# Design review: a nanobody against the nickel insertion protein

The target is the nickel insertion protein from Bacillaceae, possibly one domain of it. The binder is a nanobody, a single antibody domain of 121 residues that reaches its target mainly through three loops, CDR1, CDR2 and CDR3. Residues are numbered sequentially along each chain as shown.

Target sequence: MEYERGDLQKDFGKGNCCIKTPYGTIRFKQGMMDGRVIRQFPEYGDVKDPARKHEVPFYEVYSAALTSL

Starting binder sequence: QVQLQESGGGLVQAGGSLRLSCAASRSLDSLNAMNWYRQPPGMQRELVATIYNYGATSYADSVKGRFTISRDRARNTVYLQMNSLKPEDTGVYYCNALRVNFALMRVISYWGQGTQVTVSS

Predicted starting complex, target first:
């Protein structure tokens, strides 16, 4: 239920917040406009490095992060 | 649109085993994750197990070591092998598929109708 409402948005509070996946813990950044969070996206390096380590595509780790929100 | 159909539920004695199946109407390769959820009587639905497209899995602490999620790509089917069943495992088990639209950064969720699992003491 909550996934269908959130559009990949989660309140992490201040600073980077983390989502656990089988590939590792992924930090999320917030995109801001006028003091409001307008989007959330995973830290590039936190996706790239586990993808290389686990020998899986970048999109696999990226989607694991997004589907775990 | 993805259609999901669960099967394999039933009544089983404590300590017994069941294998649930979830047939998908699309290739599993087009889905980013497949989940099993369960809803115990009078309680909220809870995540039980996940399998990702490249084969990584994760489990709720309450089922680790007893349940195994797996798949058969040729049959577009995901399984949940449930061993050492306990009465607290009783509930309706739902198959769930997740597809990510990366352009929109959206997760699209599809649900099956559920299959009843009852574990008697």
């Amino acid at each position: 239920m909550e996934y269908e409402r959130g559009d990949l948005q989660k309140d992490f509070g201040k600073g980077n917040c983390c989502i656990k996946t089988p590939y590792g813990t992924i930090r999320f950044k917030q995109g801001m406009m006028d003091g409001r969070v307008i989007r959330q996206f995973p830290e590039y390096g936190d996706v790239k490095d586990p993808a290389r380590k686990h020998e899986v595509p970048f999109y696999e780790v990226y989607s694991a992060a997004l589907t775990s929100l | 649109q993805v259609q999901l159909q669960e099967s394999g539920g039933g009544l089983v004695q404590a300590g017994g085993s069941l294998r649930l199946s979830c047939a998908a109407s699309r290739s599993l390769d087009s889905l980013n994750a497949m989940n099993w959820y369960r809803q115990p009587p009078g309680m909220q639905r809870e995540l039980v197990a996940t399998i990702y497209n490249y084969g990584a899995t994760s489990y709720a602490d309450s089922v680790k070591g007893r349940f195994t999620i797996s798949r058969d790509r040729a049959r577009n089917t995901v399984y949940l092998q449930m061993n050492s069943l306990k009465p607290e495992d009783t509930g309706v088990y739902y198959c769930n598929a997740l597809r990510v639209n990366f352009a929109l950064m959206r997760v699209i969720s599809y649900w099956g109708q559920g299959t009843q699992v009852t574990v008697s003491s």

The structures and the binding outcomes below all come from structure prediction; nothing here has been measured.

## The site and the starting contacts

In the starting model, the nanobody sits mainly on a target helix running from about Y59 to S68, with the target loop residues P22, Y23, V56 and P57 beside it. The surface mixes rings (Y23, Y59, Y62), small residues (S63, A64) and one acid, E60.

CDR2 supplies Y52, which packs on P22 and A64 and hydrogen-bonds to S68; Y54, which covers V56, P57, Y59 and E60; and A56, which rests on P22 and Y23. From CDR3, F102 lies across Y59, Y62, S63 and L66, while L98, V100 and V107 add nonpolar contacts along the helix. N32 in CDR1 meets S63. Each design below changes the template, meaning the best design so far.

## The CDR3 edge and the CDR2 ring at 52

The first design makes one change, R106->E, late in CDR3. It is predicted to be strongly deleterious, and the template stays as it is. R106 only grazes the target's L8, and the model finds no reliable placement for E106. A likely reason is charge: the target's nearby N-terminal stretch contains E2, E4 and D7, a poor setting for a new acid.

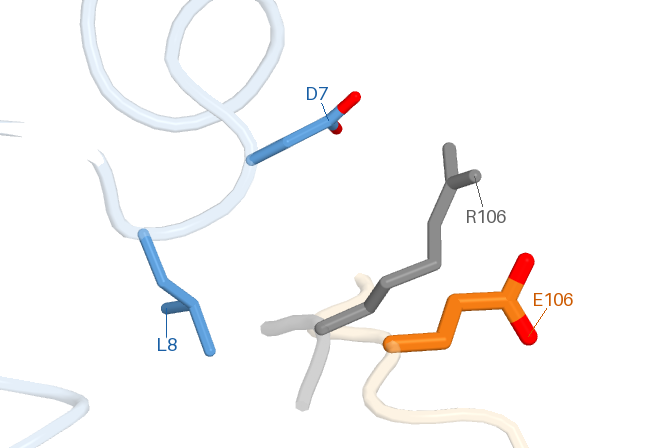
R106->E near target residues D7 and L8, with the old side chain in gray, the new one in orange and the target in blue. Throughout, dashed lines are the polar contacts of just the one model drawn; the text goes by what most predictions agree on, which may be fewer bonds.

The next design changes Y52->K in CDR2. Computed binding goes down sharply, so Y52 is kept. The tyrosine packs on the target's P22 and A64 and hydrogen-bonds to S68; with lysine, no trustworthy pose emerges. Lysine brings a charge and no ring, which probably suits the nonpolar faces of P22 and A64 less well.

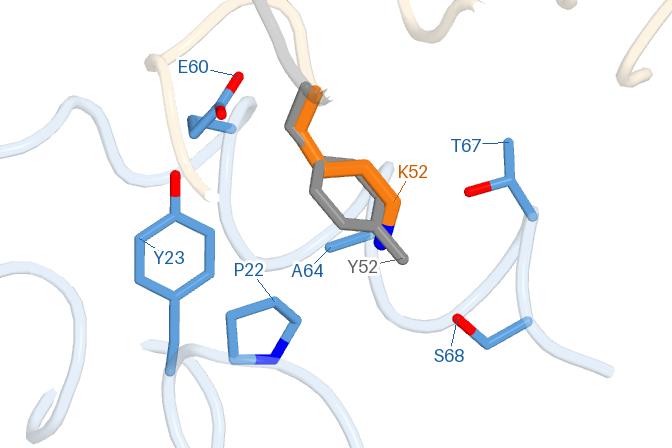
Y52->K beside target residues P22, Y23, E60, A64, T67 and S68.

Two CDR3 changes come together next, R106->I and S109->Y. The pair is predicted to be strongly deleterious and is not carried forward. In the template R106 touches L8 lightly and S109 has no lasting contact with the target. The variant's pose is too uncertain to read, and the two effects cannot be separated. The bulk of tyrosine in place of a small serine is one possible cause.

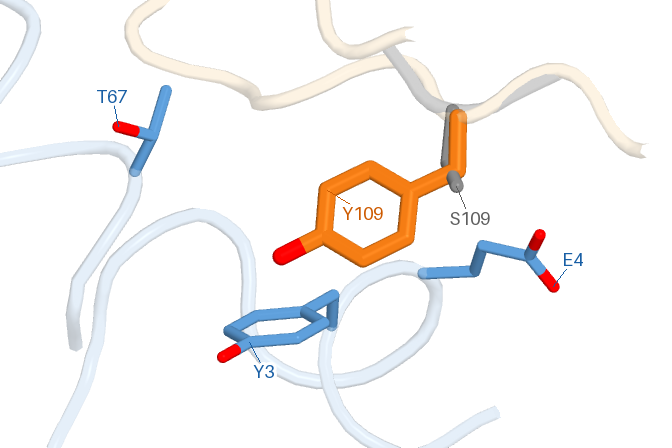
S109->Y near target residues Y3, E4 and T67.

## CDR2 over Y59 and E60

N53->L is a single change in CDR2, next to Y52. It is predicted to be beneficial, and L53 enters the template. N53 only brushes the target's E60, whereas L53 lightly touches both Y59 and E60. The contacts remain slight, but a nonpolar side chain plausibly suits the ring of Y59 better than a polar amide does.

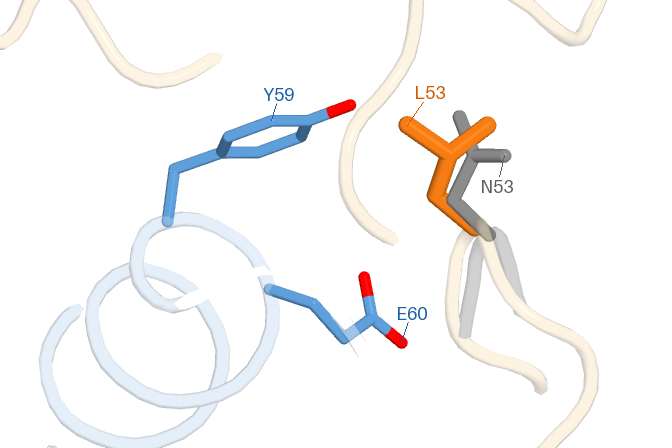
N53->L beside target residues Y59 and E60.

## The CDR3 edge again

On this new template, I108->N is combined with S109->A. The pair is predicted to be neutral, and the template is unchanged. I108 and S109 start with faint contacts around the target's E4 and R5. Afterwards N108 brushes E2 and Y3, and A109 forms a backbone-to-backbone hydrogen bond with E2. Meanwhile M105 loses its packing on F41 and V107 its packing on T67. Gains and losses may roughly cancel.

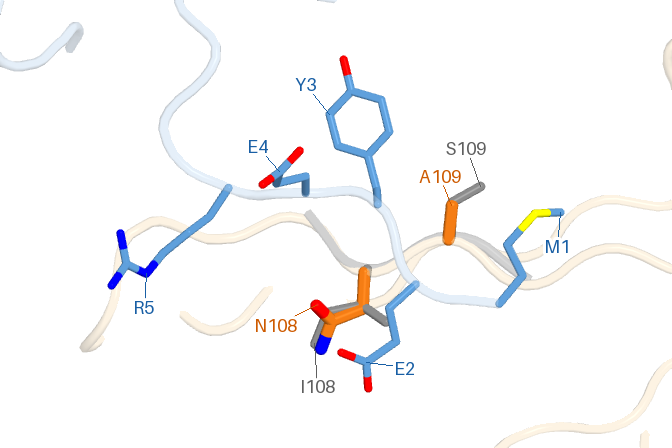
S109->A and I108->N near target residues M1, E2, Y3, E4 and R5.

## Y54, A56 and neighboring loops

The next design pairs two CDR2 changes, Y54->H and A56->M. Computed binding falls steeply, and both original residues stay. Yet the contacts look much alike: H54 still packs on V56, P57, Y59 and E60 of the target and keeps its backbone hydrogen bond to E60, and M56 still packs on P22 and Y23. H54 trades the hydrogen bond to Y59 for another to E60. These contacts do not explain so large a drop, nor do they show which change matters more.

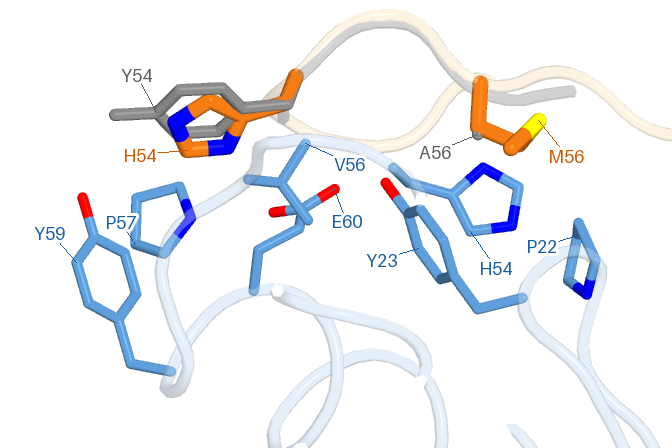
Y54->H and A56->M beside target residues P22, Y23, H54, V56, P57, Y59 and E60.

N32->Y in CDR1 is then tried with R106->K in CDR3. Together they are predicted to be strongly deleterious, so the template holds. N32 packs on the target's S63, while R106 makes only its light touch on L8; neither replacement has a dependable pose. Since lysine preserves the positive charge at 106, the larger ring at 32 is a reasonable suspect, though the pair does not prove it.

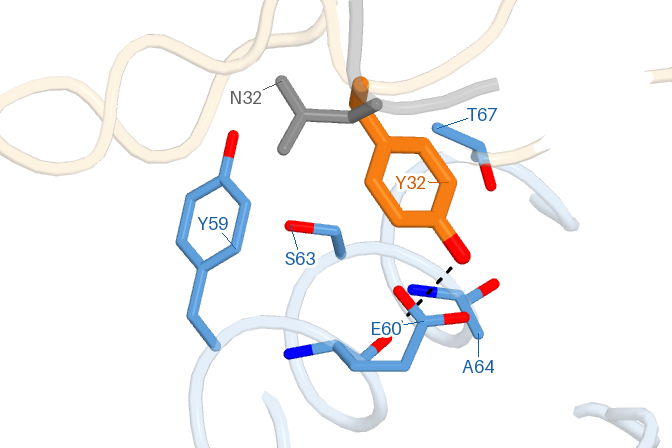
N32->Y near target residues Y59, E60, S63, A64 and T67.

Y54->E in CDR2 and L98->S in CDR3 form the next pair. Computed binding goes down by a large margin, and neither change is kept. Y54 anchors the loop on V56, P57, Y59 and E60, and L98 packs on T67 of the helix. The variant has no pose firm enough to show what replaces those contacts. Placing an acid close to the target's E60 probably invites repulsion, while the share owed to L98->S stays unknown.

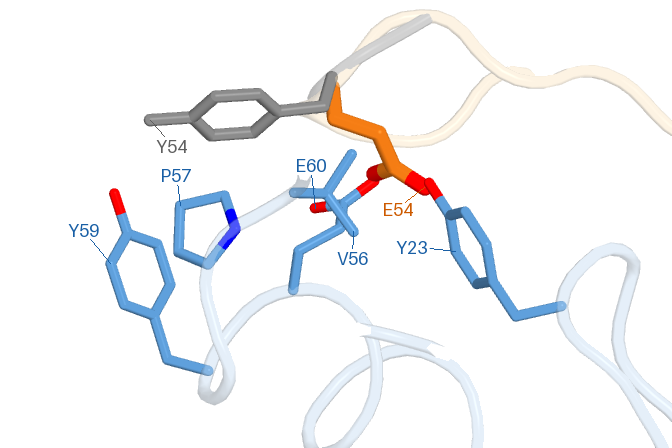
Y54->E beside target residues Y23, V56, P57, Y59 and E60.

A56->V in CDR2 is joined by Y110->L at the end of CDR3. The pair is predicted to be strongly deleterious, leaving the template untouched. V56 packs on the target's P22 and Y23 just as A56 does, and residue 110 has no lasting target contact before or after. The contacts therefore give no clear cause. Extra bulk at 56 may fit poorly, but Y110->L could also contribute.

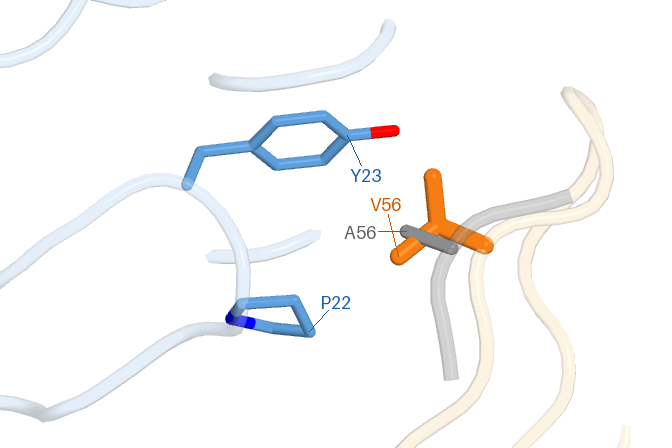
A56->V against target residues P22 and Y23.

## Position 52 and the far end of CDR3

Y52->V in CDR2 comes with I108->H in CDR3. This design too is predicted to be strongly deleterious, and Y52 and I108 remain. Y52 gives up its packing on P22 and A64 and its hydrogen bond to S68, and I108 its light touch on E4, with no reliable pose to show any substitute. Valine is nonpolar but smaller and without a ring, so it probably covers less of the surface. The histidine's part is not isolated.

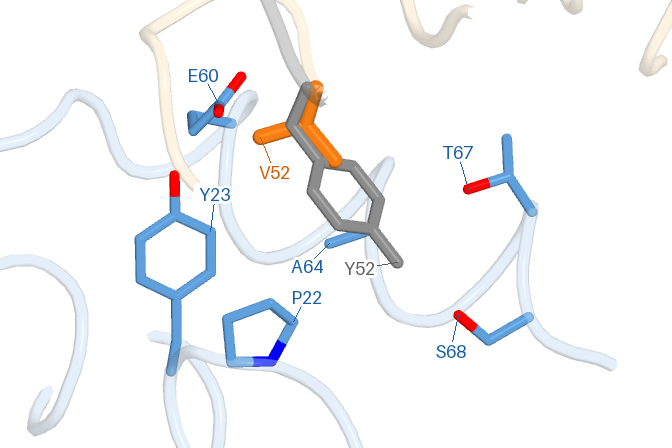
Y52->V beside target residues P22, Y23, E60, A64, T67 and S68.

R106->S and Y110->F, both in CDR3, make up the next design. The pair is predicted to be neutral and is not carried forward. S106 drops the faint contact with the target's L8, and residue 110 stays clear of the target either way. The arginine's light touch therefore seems to contribute little, which fits the idea that the earlier R106->E suffers from its added acid rather than from losing arginine.

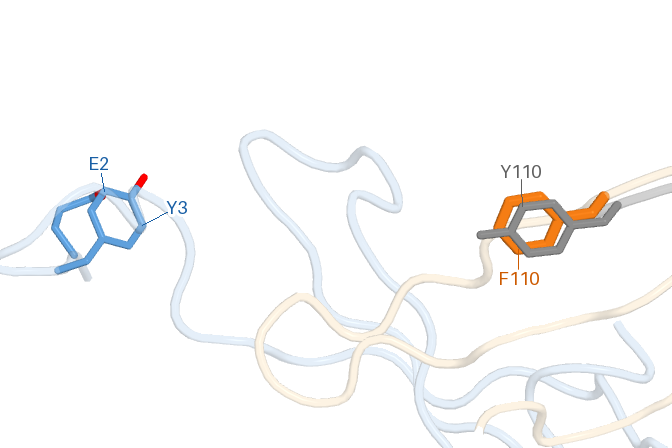
Y110->F near target residues E2 and Y3.

Y52->R in CDR2 is paired with V107->W in CDR3. Computed binding drops sharply, and the template stands. The new contacts are plentiful: R52 packs on P22, Y23, E60 and A64, forms a salt bridge with E60 and hydrogen-bonds to S63, while W107 spreads over the target from E4 to L8 and reaches T67. But N32 loses S63, and Y54 loses both its packing on Y59 and its backbone hydrogen bond to E60. The large side chains may disturb the rest of the interface; more contacts do not mean better predicted binding.

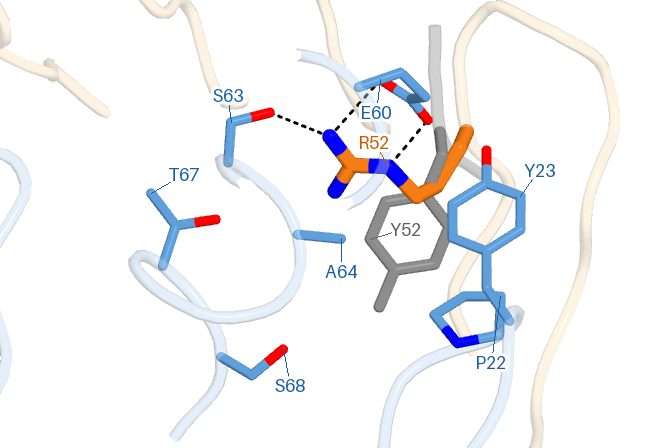
Y52->R among target residues P22, Y23, E60, S63, A64, T67 and S68.

Y52->F in CDR2 and L104->I in CDR3 follow. The pair is predicted to be beneficial, and both changes join the template. F52 keeps the packing on the target's P22 and A64 but has no hydroxyl, so the hydrogen bond to S68 disappears. M105 also loses F41, and residue 104 has no lasting target contact before or after. A nonpolar ring probably suits P22 and A64 well enough to do without the hydrogen bond, although L104->I may share the credit.

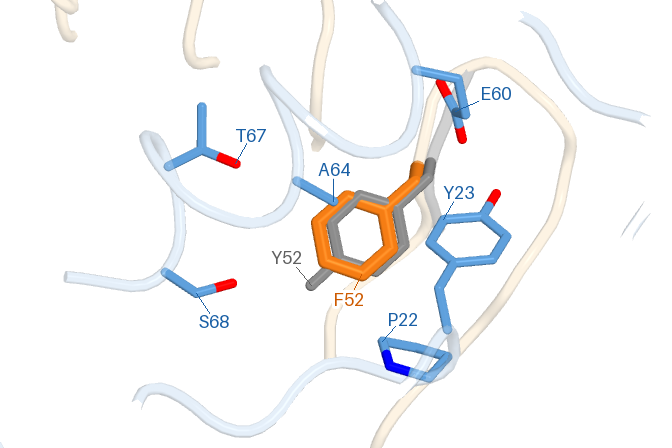
Y52->F beside target residues P22, Y23, E60, A64, T67 and S68.

## CDR3 on the helix

L98->K and S109->A, both in CDR3, are made together. Computed binding goes up, and both changes are carried forward. K98 still packs on the target's T67 and now also hydrogen-bonds through its side chain to the T67 backbone. V100 gains packing on L66, while residue 109 has no steady contact in either form. Lysine plausibly helps by combining a long nonpolar stretch with a polar end, but the pair leaves the credit shared.

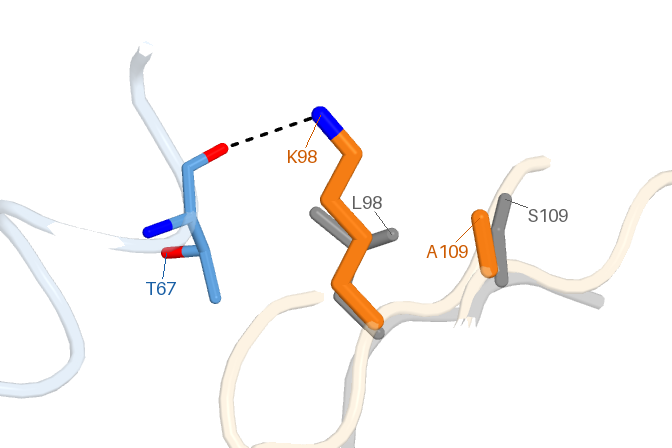
L98->K and S109->A near target residue T67.

F102->Y is a single change in the middle of CDR3. It is predicted to be neutral, and F102 is retained. The phenylalanine packs on the target's Y59 and Y62; the tyrosine keeps Y62 but loses Y59. Both residues offer an aromatic ring, which may be why the loss costs so little.

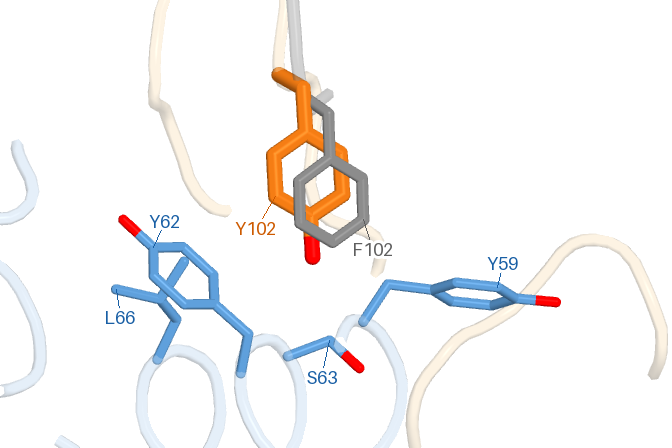
F102->Y near target residues Y59, Y62, S63 and L66.

S30->E in CDR1 and N101->D in CDR3 add two acids. Together they are predicted to be neutral, and the template keeps S30 and N101. None of these residues, old or new, makes a steady contact with the target, which fits the absence of any clear effect.

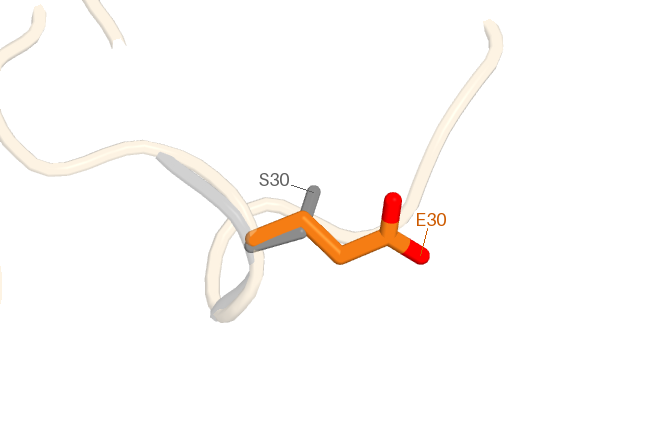
S30->E, with no target residue close enough to be drawn.

## The resulting interface

The best design carries N53->L, Y52->F, L104->I, L98->K and S109->A. Its computed binding is far better than the starting design's, and its modelled interface is confident.

Final binder sequence: QVQLQESGGGLVQAGGSLRLSCAASRSLDSLNAMNWYRQPPGMQRELVATIFLYGATSYADSVKGRFTISRDRARNTVYLQMNSLKPEDTGVYYCNAKRVNFAIMRVIAYWGQGTQVTVSS

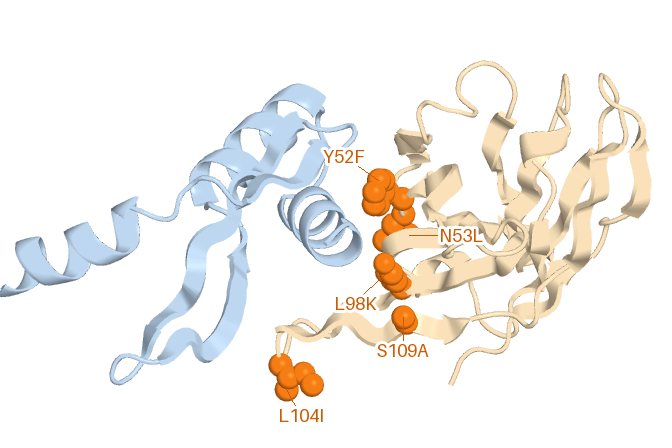
The whole final complex, with the target in pale blue, the binder in pale orange and the changed side chains as orange spheres.

## What this target asks of a binder

The predictions favor a mostly nonpolar CDR2 resting on P22 and the start of the helix. Position 52 calls for an aromatic ring: tyrosine works and phenylalanine appears in a better design, while lysine, valine and arginine all appear in poor ones. Position 53 favors leucine, the clearest single gain. Y54 is best kept, since histidine and glutamate both fail, though each arrives with a partner. A56 is best left small, with the same caution about valine and methionine.

On the helix, position 102 needs an aromatic ring, and either phenylalanine or tyrosine serves. Lysine at 98 looks promising for its reach to T67, with its share of the gain still unproven. N32 is a sensible residue to keep opposite S63.

At the CDR3 edge, an acid at 106 is to be avoided, whereas serine there seems tolerable. Bulk at 107 or 109 appears only in failed pairs, so it is a risk rather than a settled fault. Above all, new contacts that cost N32 or Y54 their places on the helix deserve suspicion, even when they include a salt bridge.